Antibody changes against a bacterial acylphosphatase-like domain-containing protein

Target sequence: MHKCLIITFSVLSQDDFLRGFIQKNAAKFGLEGTAQFIEDGLVKIHACGAKDEVDNFLDLLHKSAAEKGLEDIEIEPFMKDRDFRGIFRVIGEE

Starting antibody, with each chain numbered sequentially: VH: EVQLQQSGPELEKPGASVKISCKASGYTLQVKQFNWVKQSNGKSLEWIGNIKPLTGTPSYNQKFKGRATLTVDKSSSTAYMQLKSLTSEDSAVYYCARISHKHVGFAYWGQGTTLTVSS VL: DIQMTQSPASLSASVGETVTITCRASKNVGSYLAWYQQKQGKSPQLLVYNADDLEEGVPSRFSGSGSGTQFSLKINSLQPEDFGSYYCQHSLDNPPTFGGGTKLEIK

Modelled complex:
């Protein structure tokens, strides 16, 4: 089965380690989509992939929340209406 | 374990307003939208709307838009649903519900608040 | 709104039997479907999410299946505590909507 989630949370610090962590693990689980690093510490992820792999990615975020400073993780399903071209990209403040 | 405690039963007249509270408690309190569900005649379930504590942003079922107002107090982990311009058709049990940390199924439910609207 | 058509509306079965409840969506909802059990006088309780994932603590005799527009909840080896009402719900978009319910009576 295929599944798409919008995952939103806040972080105290948006750094290259968090960006790398998200990029590597989304790719590891074969996900496509984007992670948008938005002002005021907000991160918004659009993730699509196999149901179990999307679940694995979300579980990883929750397990890492205390260490990585992820707060208030929210999720919302969506039907894929964008072409992610089979890749996962991190977007936002550079 | 997450627990949702709702305010007690309400008896109101047509045209009045009511405000129902839902307090979340338990180990994993830092996350998740509060959903509100109406159950009519002990049977029909209807989603009223949700509110996300992260942004304070509500979303409404169009059927209830303009009559329902959802708010949240993040510091006390308490959500509120206000329903105005009551009619007898609003007599129902109202539930708050929360999703789990990993899916959008309503994993946690309040005990329900009975609203009776009668002349 | 996406309509959820649930059948049967009521069902009687004996302890030990296997029953199946179905739910049809008027539009493709992918795997974004949940099943709830509600015992009389109680709040609904989640059984299945994402169409076929069993919620923690739910007995393994319950199983969900389906995707797109056709979904089923199966209860193997029916137990006395399984009587009550069952509802499906999609969670794809606003508003999430529920099926009309199935009342399961144990004989």

All structures here are computed, and every statement about binding is a prediction from a modelled interface rather than a measurement.

1. The first candidate combines heavy-chain Leu54Arg and Val104Tyr with light-chain Tyr32Phe and Asp52Gly, and the predicted effect is strongly negative. It has no reliable modelled placement. In the starting design, Leu54 lies against a patch including target Phe9 and Leu42, Val104 meets target Ile75 and Pro77, Tyr32 hydrogen-bonds to the target backbone, and Asp52 pairs with target Lys51. With all of these disturbed together, none can be singled out, and the starting design remains the template.

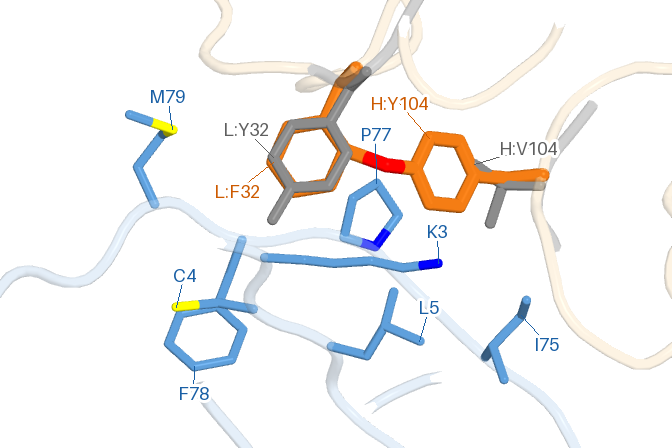
Light-chain Tyr32Phe and heavy-chain Val104Tyr near target Cys4, Ile75 and Pro77, with old side chains gray, new ones orange and target residues blue. Dashes in these pictures mark polar contacts in a single prediction; the description keeps to bonds found in a majority of the models.

2. Heavy-chain Pro53Lys is predicted to diminish binding. Pro53 only grazes target Glu74, and lysine finds no lasting partner. Meanwhile, heavy-chain Lys32 and Gln33 lose their backbone hydrogen bonds to Glu74, and heavy-chain Lys52 loses its salt bridge to target Glu76. The rigid proline probably holds its loop in a shape that supports these neighbours, and it stays.

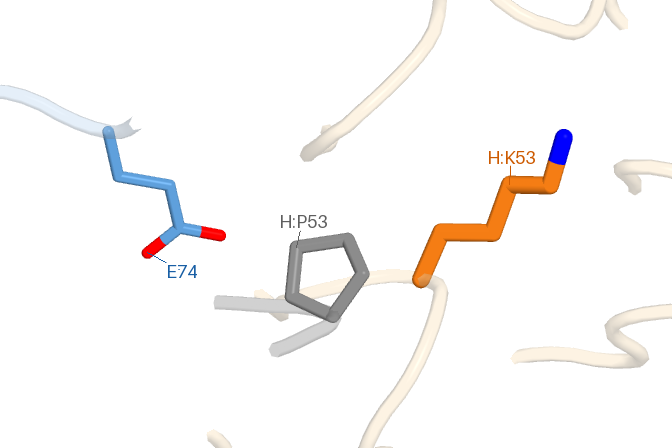
Heavy-chain Pro53Lys beside target Glu74.

3. For light-chain Tyr32Phe with Ser91Gly, the predicted effect is positive. Without its hydroxyl, residue 32 gives up hydrogen bonds to the backbone of target Cys4 and Phe78, and the ring rests against Lys3, Leu5 and Pro77, a largely nonpolar surface. Residue 91 just brushes Pro77 either way. Light-chain Ser31 and Asn50 and heavy-chain Lys102 gain contacts, suggesting a closer fit, although heavy-chain Lys32 loses a backbone hydrogen bond. Both changes enter the template and share the credit.

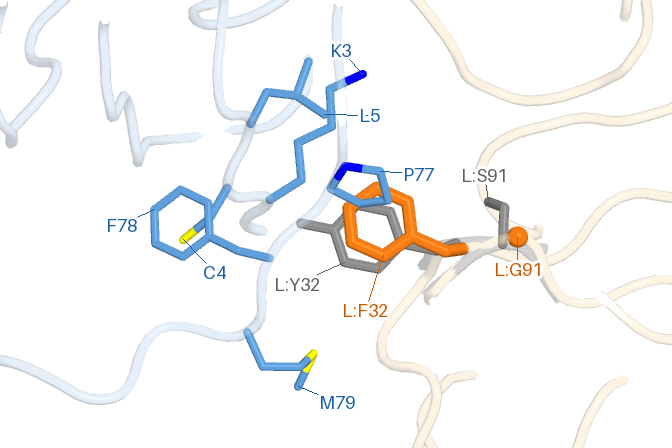
Light-chain Tyr32Phe and Ser91Gly with target Lys3, Leu5 and Pro77.

4. Heavy-chain Ile99Glu and Lys102Leu, together with light-chain Gly30Arg and Ser31Asn, are predicted to diminish binding sharply. The candidate cannot be placed with any certainty. In the template, Ile99 sits against target Ile75, Lys102 reaches target Lys3, Asp55 and Leu58, and the light-chain pair lies by target Met79 and Met1. Putting a charge against Ile75 could be costly, but it is only one possible cause. The template is unchanged.

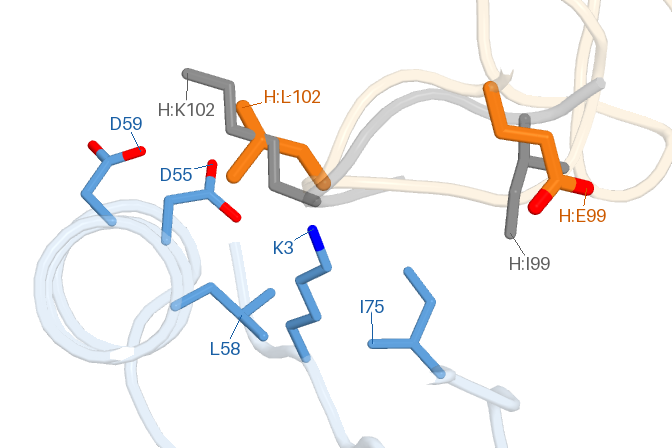
Heavy-chain Lys102Leu and Ile99Glu with target Asp55, Leu58 and Ile75.

5. With light-chain Gly30Ser, the predicted effect is neutral. Glycine hardly reaches target Met79, whereas serine hydrogen-bonds to the backbone of target His2. Elsewhere, heavy-chain His101 loses its hydrogen bond to target Asp59, and heavy-chain Lys102 lets go of target Lys3 and Asp55. Gains and losses may cancel, and the change is not adopted.

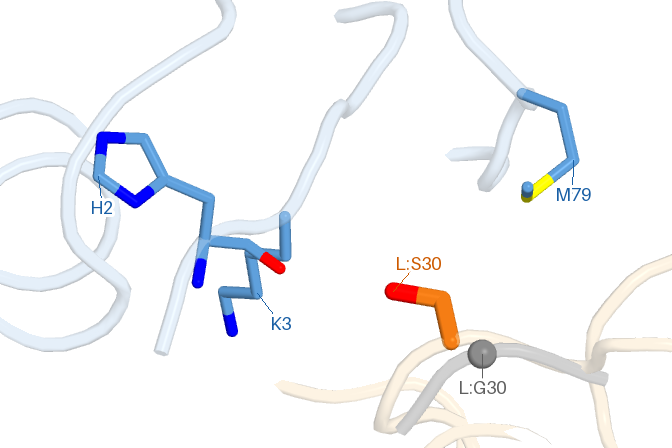
Light-chain Gly30Ser near target His2, Lys3 and Met79.

6. Heavy-chain Ile99Asp joins light-chain Gly30Lys, Phe32Leu and Asp53Asn, and the predicted effect is strongly negative. No dependable complex emerges. The changes remove the aromatic ring beside target Leu5 and Pro77 and the charge that lets Asp53 pair with target Lys51. As in candidate 4, position 99 turns acidic and position 30 basic, which makes both suspect without isolating either. None is kept.

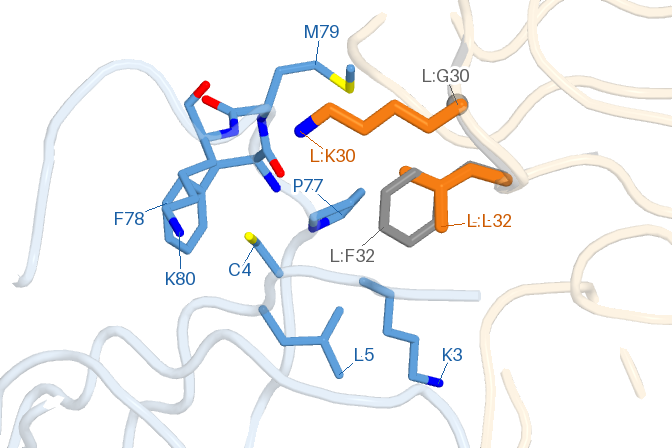
Light-chain Phe32Leu and Gly30Lys, laid onto the earlier design's pose, near target Leu5, Pro77 and Met79.

7. Light-chain Ser31Ile is predicted to boost binding. Serine contacts only target Met1, while isoleucine extends to Lys3 and Lys51 as well. Lysine carries a long hydrocarbon stem beneath its charged tip, so these residues can offer a greasy surface, which the larger, branched side chain probably covers better. Heavy-chain Leu54 also gains contact with target Glu74. Ile31 joins the template.

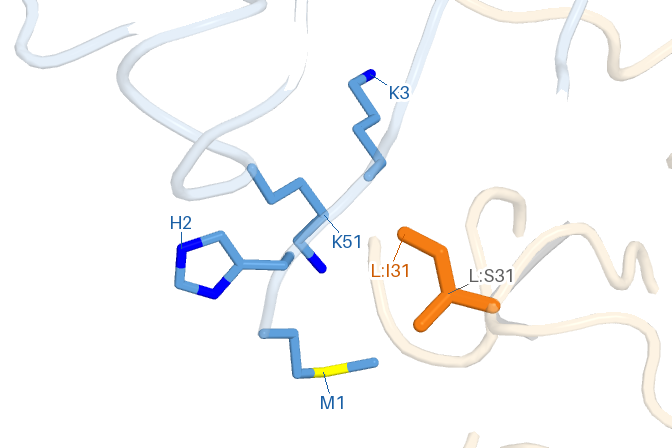
Light-chain Ser31Ile among target Met1, Lys3 and Lys51.

8. Pairing light-chain Phe32Tyr with Leu92Phe leaves predicted binding about the same. Tyrosine regains the hydrogen bond to the backbone of target Cys4 and keeps Lys3 and Pro77, but loses Leu5. Phe92 spreads across target Pro77, Phe78 and Met79, where leucine meets only Met79. The extra coverage brings no net benefit, so the template stands.

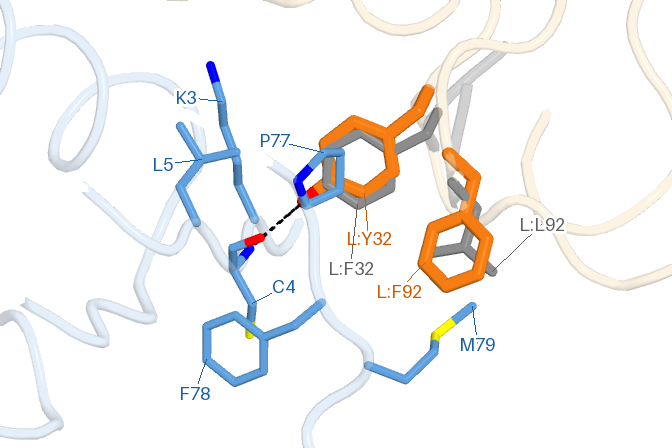
Light-chain Phe32Tyr and Leu92Phe with target Cys4, Pro77, Phe78 and Met79.

9. Heavy-chain Leu54Phe, Ser100Thr and His101Lys come with light-chain Gly30Ser, and the predicted effect is positive. Phe54 keeps only target Asp72 from leucine's broad patch, Thr100 has no regular partner, and Ser30 touches the target lightly. Lys101 retains the contact and backbone hydrogen bond with target His62 but drops the bond to Asp59. Light-chain Asn28 and Leu92 gain contacts with target Met79 and Pro77, respectively, while heavy-chain salt bridges to target Asp72 and Glu76 disappear. These contacts do not readily explain the gain. All four changes carry forward.

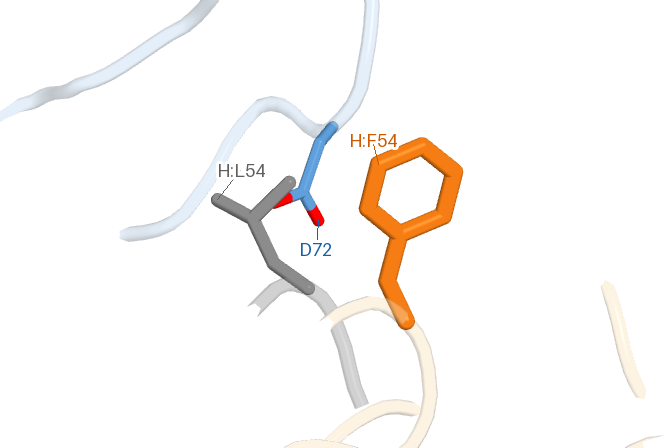
Heavy-chain Leu54Phe beside target Asp72, with the old binder laid onto the new pose.

10. The predicted effect of light-chain Gly91Trp is negative. Despite its size, tryptophan makes no more than glycine's glancing contact with target Pro77, and neighbouring Leu92 loses its hold on that proline. The bulky ring may crowd its own loop while adding nothing to the interface. Glycine stays.

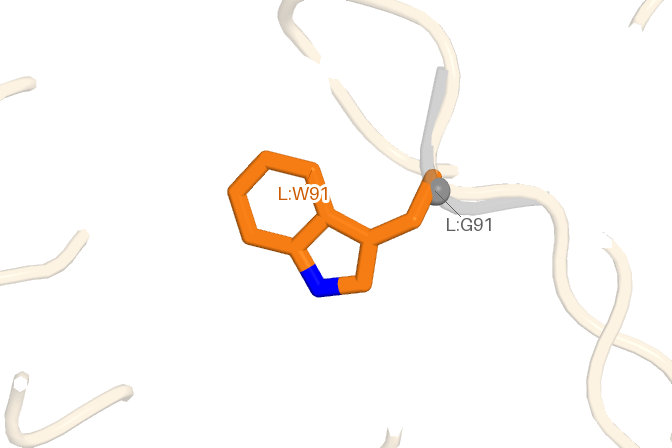
Light-chain Gly91Trp, with no target residue close enough to be drawn.

11. Heavy-chain His103Tyr plus light-chain Leu92Asn is predicted to diminish binding greatly. Residue 103 only skims target Ile75 in either form. Leu92 covers target Pro77, Phe78 and Met79, but asparagine keeps just Met79, and small gains elsewhere do not compensate. A polar amide on this hydrophobic patch is the more visible problem, though the tyrosine may contribute. Both are dropped.

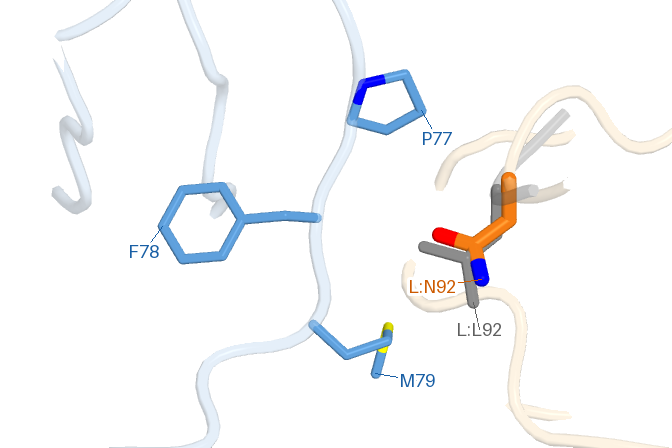
Light-chain Leu92Asn against target Pro77, Phe78 and Met79.

12. For heavy-chain Lys101Met with light-chain Asn28Ser, Ile31Pro and Phe32Leu, the predicted effect is strongly negative. The modelled arrangement is too uncertain to interpret. In the template, Lys101 meets target His62, Asn28 meets target Met79, and Ile31 and Phe32 cover the target's first few residues. Proline could distort that light-chain loop, and leucine lacks the flat ring, but neither is tested alone. The template holds.

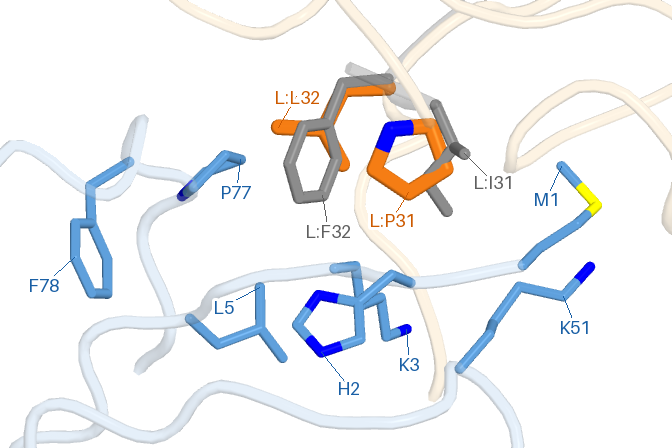
Light-chain Phe32Leu and Ile31Pro, laid onto the earlier design's pose, near target Met1, Lys3, Leu5 and Pro77.

13. Heavy-chain Phe54Leu has a neutral predicted effect. Like phenylalanine, the restored leucine touches only target Asp72, and it does not recover its earlier patch. This suggests that the aromatic ring is not what drives the gain in candidate 9. The template keeps Phe54.

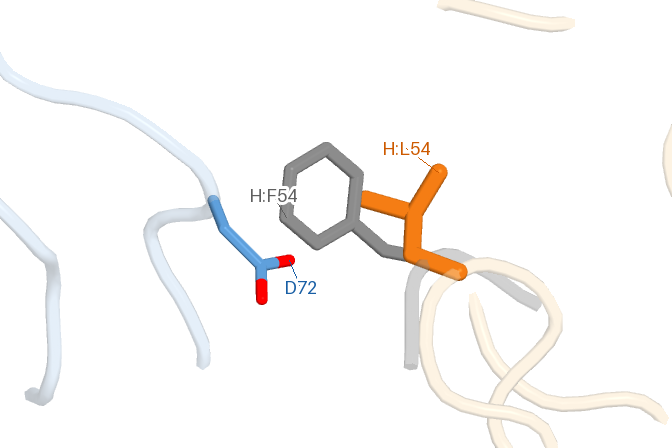
Heavy-chain Phe54Leu next to target Asp72.

14. Together, heavy-chain Phe54Glu and light-chain Ser30Phe are predicted to diminish binding severely. The antibody shifts on the target. Glu54 loses target Asp72, perhaps through like-charge repulsion, while Phe30 leaves serine's spot near target His2, Lys3 and Met79 for Gln23, Lys24 and Ala27. Template contacts with target Ile73, Pro77 and Met79 also vanish. Either change could cause the move, and neither is retained.

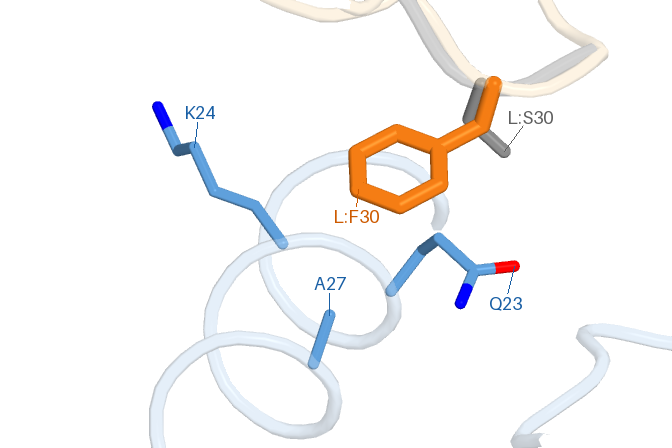
Light-chain Ser30Phe with target Gln23, Lys24 and Ala27, the old binder laid onto the new pose.

15. Heavy-chain Lys102Leu makes little difference to predicted binding. Lysine now only brushes target Leu58, Asp59 and Ile75, and leucine settles against Leu58. That hydrophobic match earns no clear advantage, so Lys102 stays. It also hints that the failure of candidate 4 involves its other changes, although the template differs.

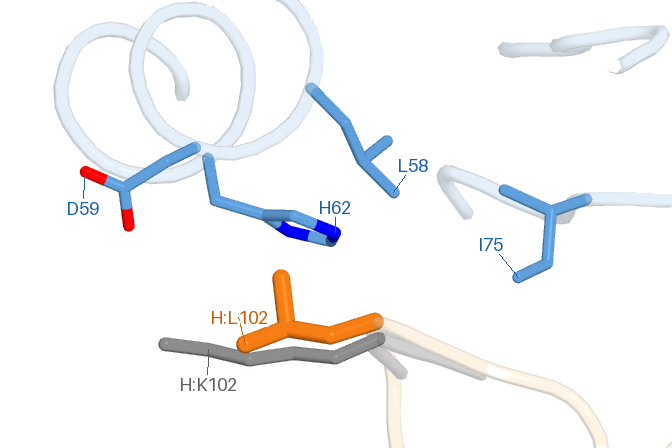
Heavy-chain Lys102Leu near target Leu58, Asp59 and Ile75.

16. With heavy-chain Lys52Arg, the predicted effect is neutral. Both side chains lie along target Glu74 and form a salt bridge with it. Either long, positively charged residue appears to suit this spot, and the template keeps lysine.

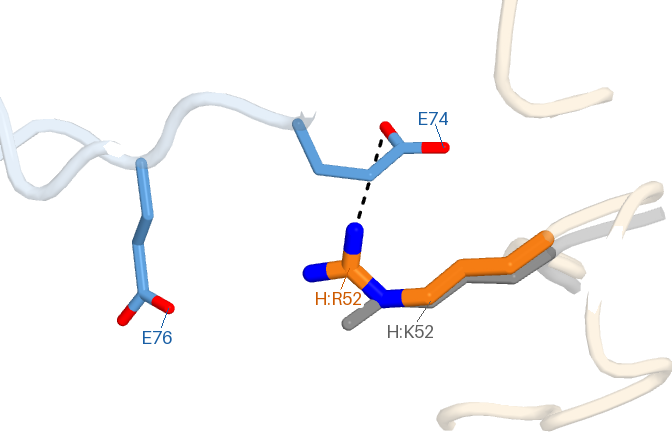
Heavy-chain Lys52Arg with target Glu74 and Glu76.

17. Light-chain Leu92Phe, this time alone, leaves predicted binding essentially level. Phenylalanine covers target Pro77, Phe78 and Met79 just as leucine now does, while light-chain Ile31 loses contact with target Lys51. Leucine seems to supply enough hydrophobic surface already, and it remains.

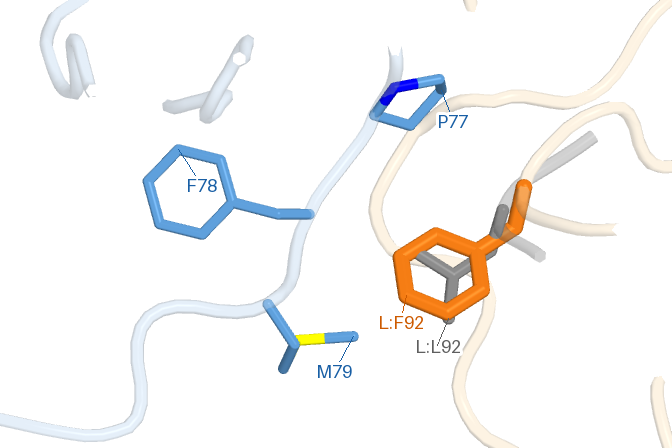
Light-chain Leu92Phe over target Pro77, Phe78 and Met79.

18. The predicted effect of heavy-chain Val104Glu is neutral. Glutamate keeps valine's contact with target Pro77 but loses Ile75. Light-chain Asn50 gains hydrogen bonds to target Lys3 and Lys51, which may offset the loss. The charge is tolerated here, but the change is not carried forward.

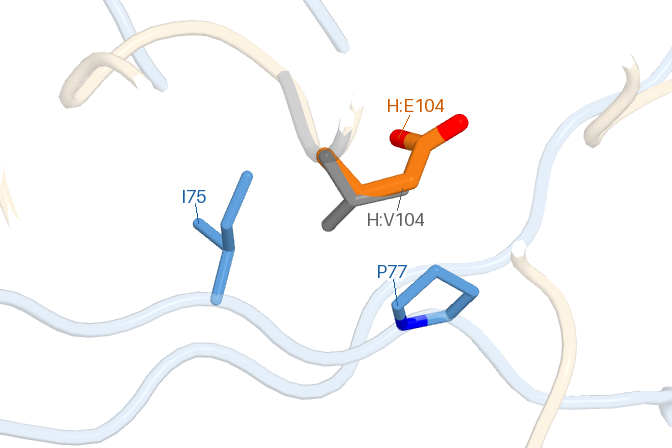
Heavy-chain Val104Glu near target Ile75 and Pro77.

The best design overall is candidate 9, which is predicted to bind far better than the starting antibody and has a confidently modelled interface. It carries heavy-chain Leu54Phe, Ser100Thr and His101Lys, and light-chain Gly30Ser, Ser31Ile, Tyr32Phe and Ser91Gly.

Final sequence: VH: EVQLQQSGPELEKPGASVKISCKASGYTLQVKQFNWVKQSNGKSLEWIGNIKPFTGTPSYNQKFKGRATLTVDKSSSTAYMQLKSLTSEDSAVYYCARITKKHVGFAYWGQGTTLTVSS VL: DIQMTQSPASLSASVGETVTITCRASKNVSIFLAWYQQKQGKSPQLLVYNADDLEEGVPSRFSGSGSGTQFSLKINSLQPEDFGSYYCQHGLDNPPTFGGGTKLEIK

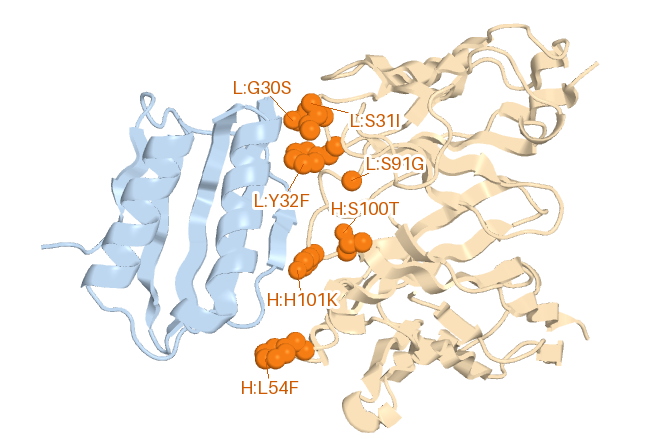
The whole final complex, with the target pale blue, the binder pale orange and side chains that differ from the start as orange spheres.

Against this target, the predictions favor hydrophobic light-chain contacts across its first few residues and the stretch from Pro77 to Met79. The clearest single gain is isoleucine at light-chain 31, against target Met1, Lys3 and Lys51. Beside it, position 32 suits an aromatic ring, position 91 a small residue, and position 92 leucine or phenylalanine. Light-chain Asp52 and Asp53 supply negative charge for target Lys51, though neither is tested alone.

On the heavy chain, the favored pattern is lysine or arginine at 52 for target Glu74, proline at 53, and leucine or phenylalanine at 54. Lys32 hydrogen-bonds to the backbone of target Ile73, Lys101 holds target His62, and Val104 covers target Ile75 and Pro77. Positions 102 and 104 each tolerate a quite different side chain.

The predictions argue directly against lysine at heavy-chain 53 and tryptophan at light-chain 91. Acidic residues at heavy-chain 99, charged ones at heavy-chain 54, large ones at light-chain 30, and light-chain Pro31, Leu32 or Asn92 also call for caution, although they fare badly only in combinations where the blame cannot be assigned.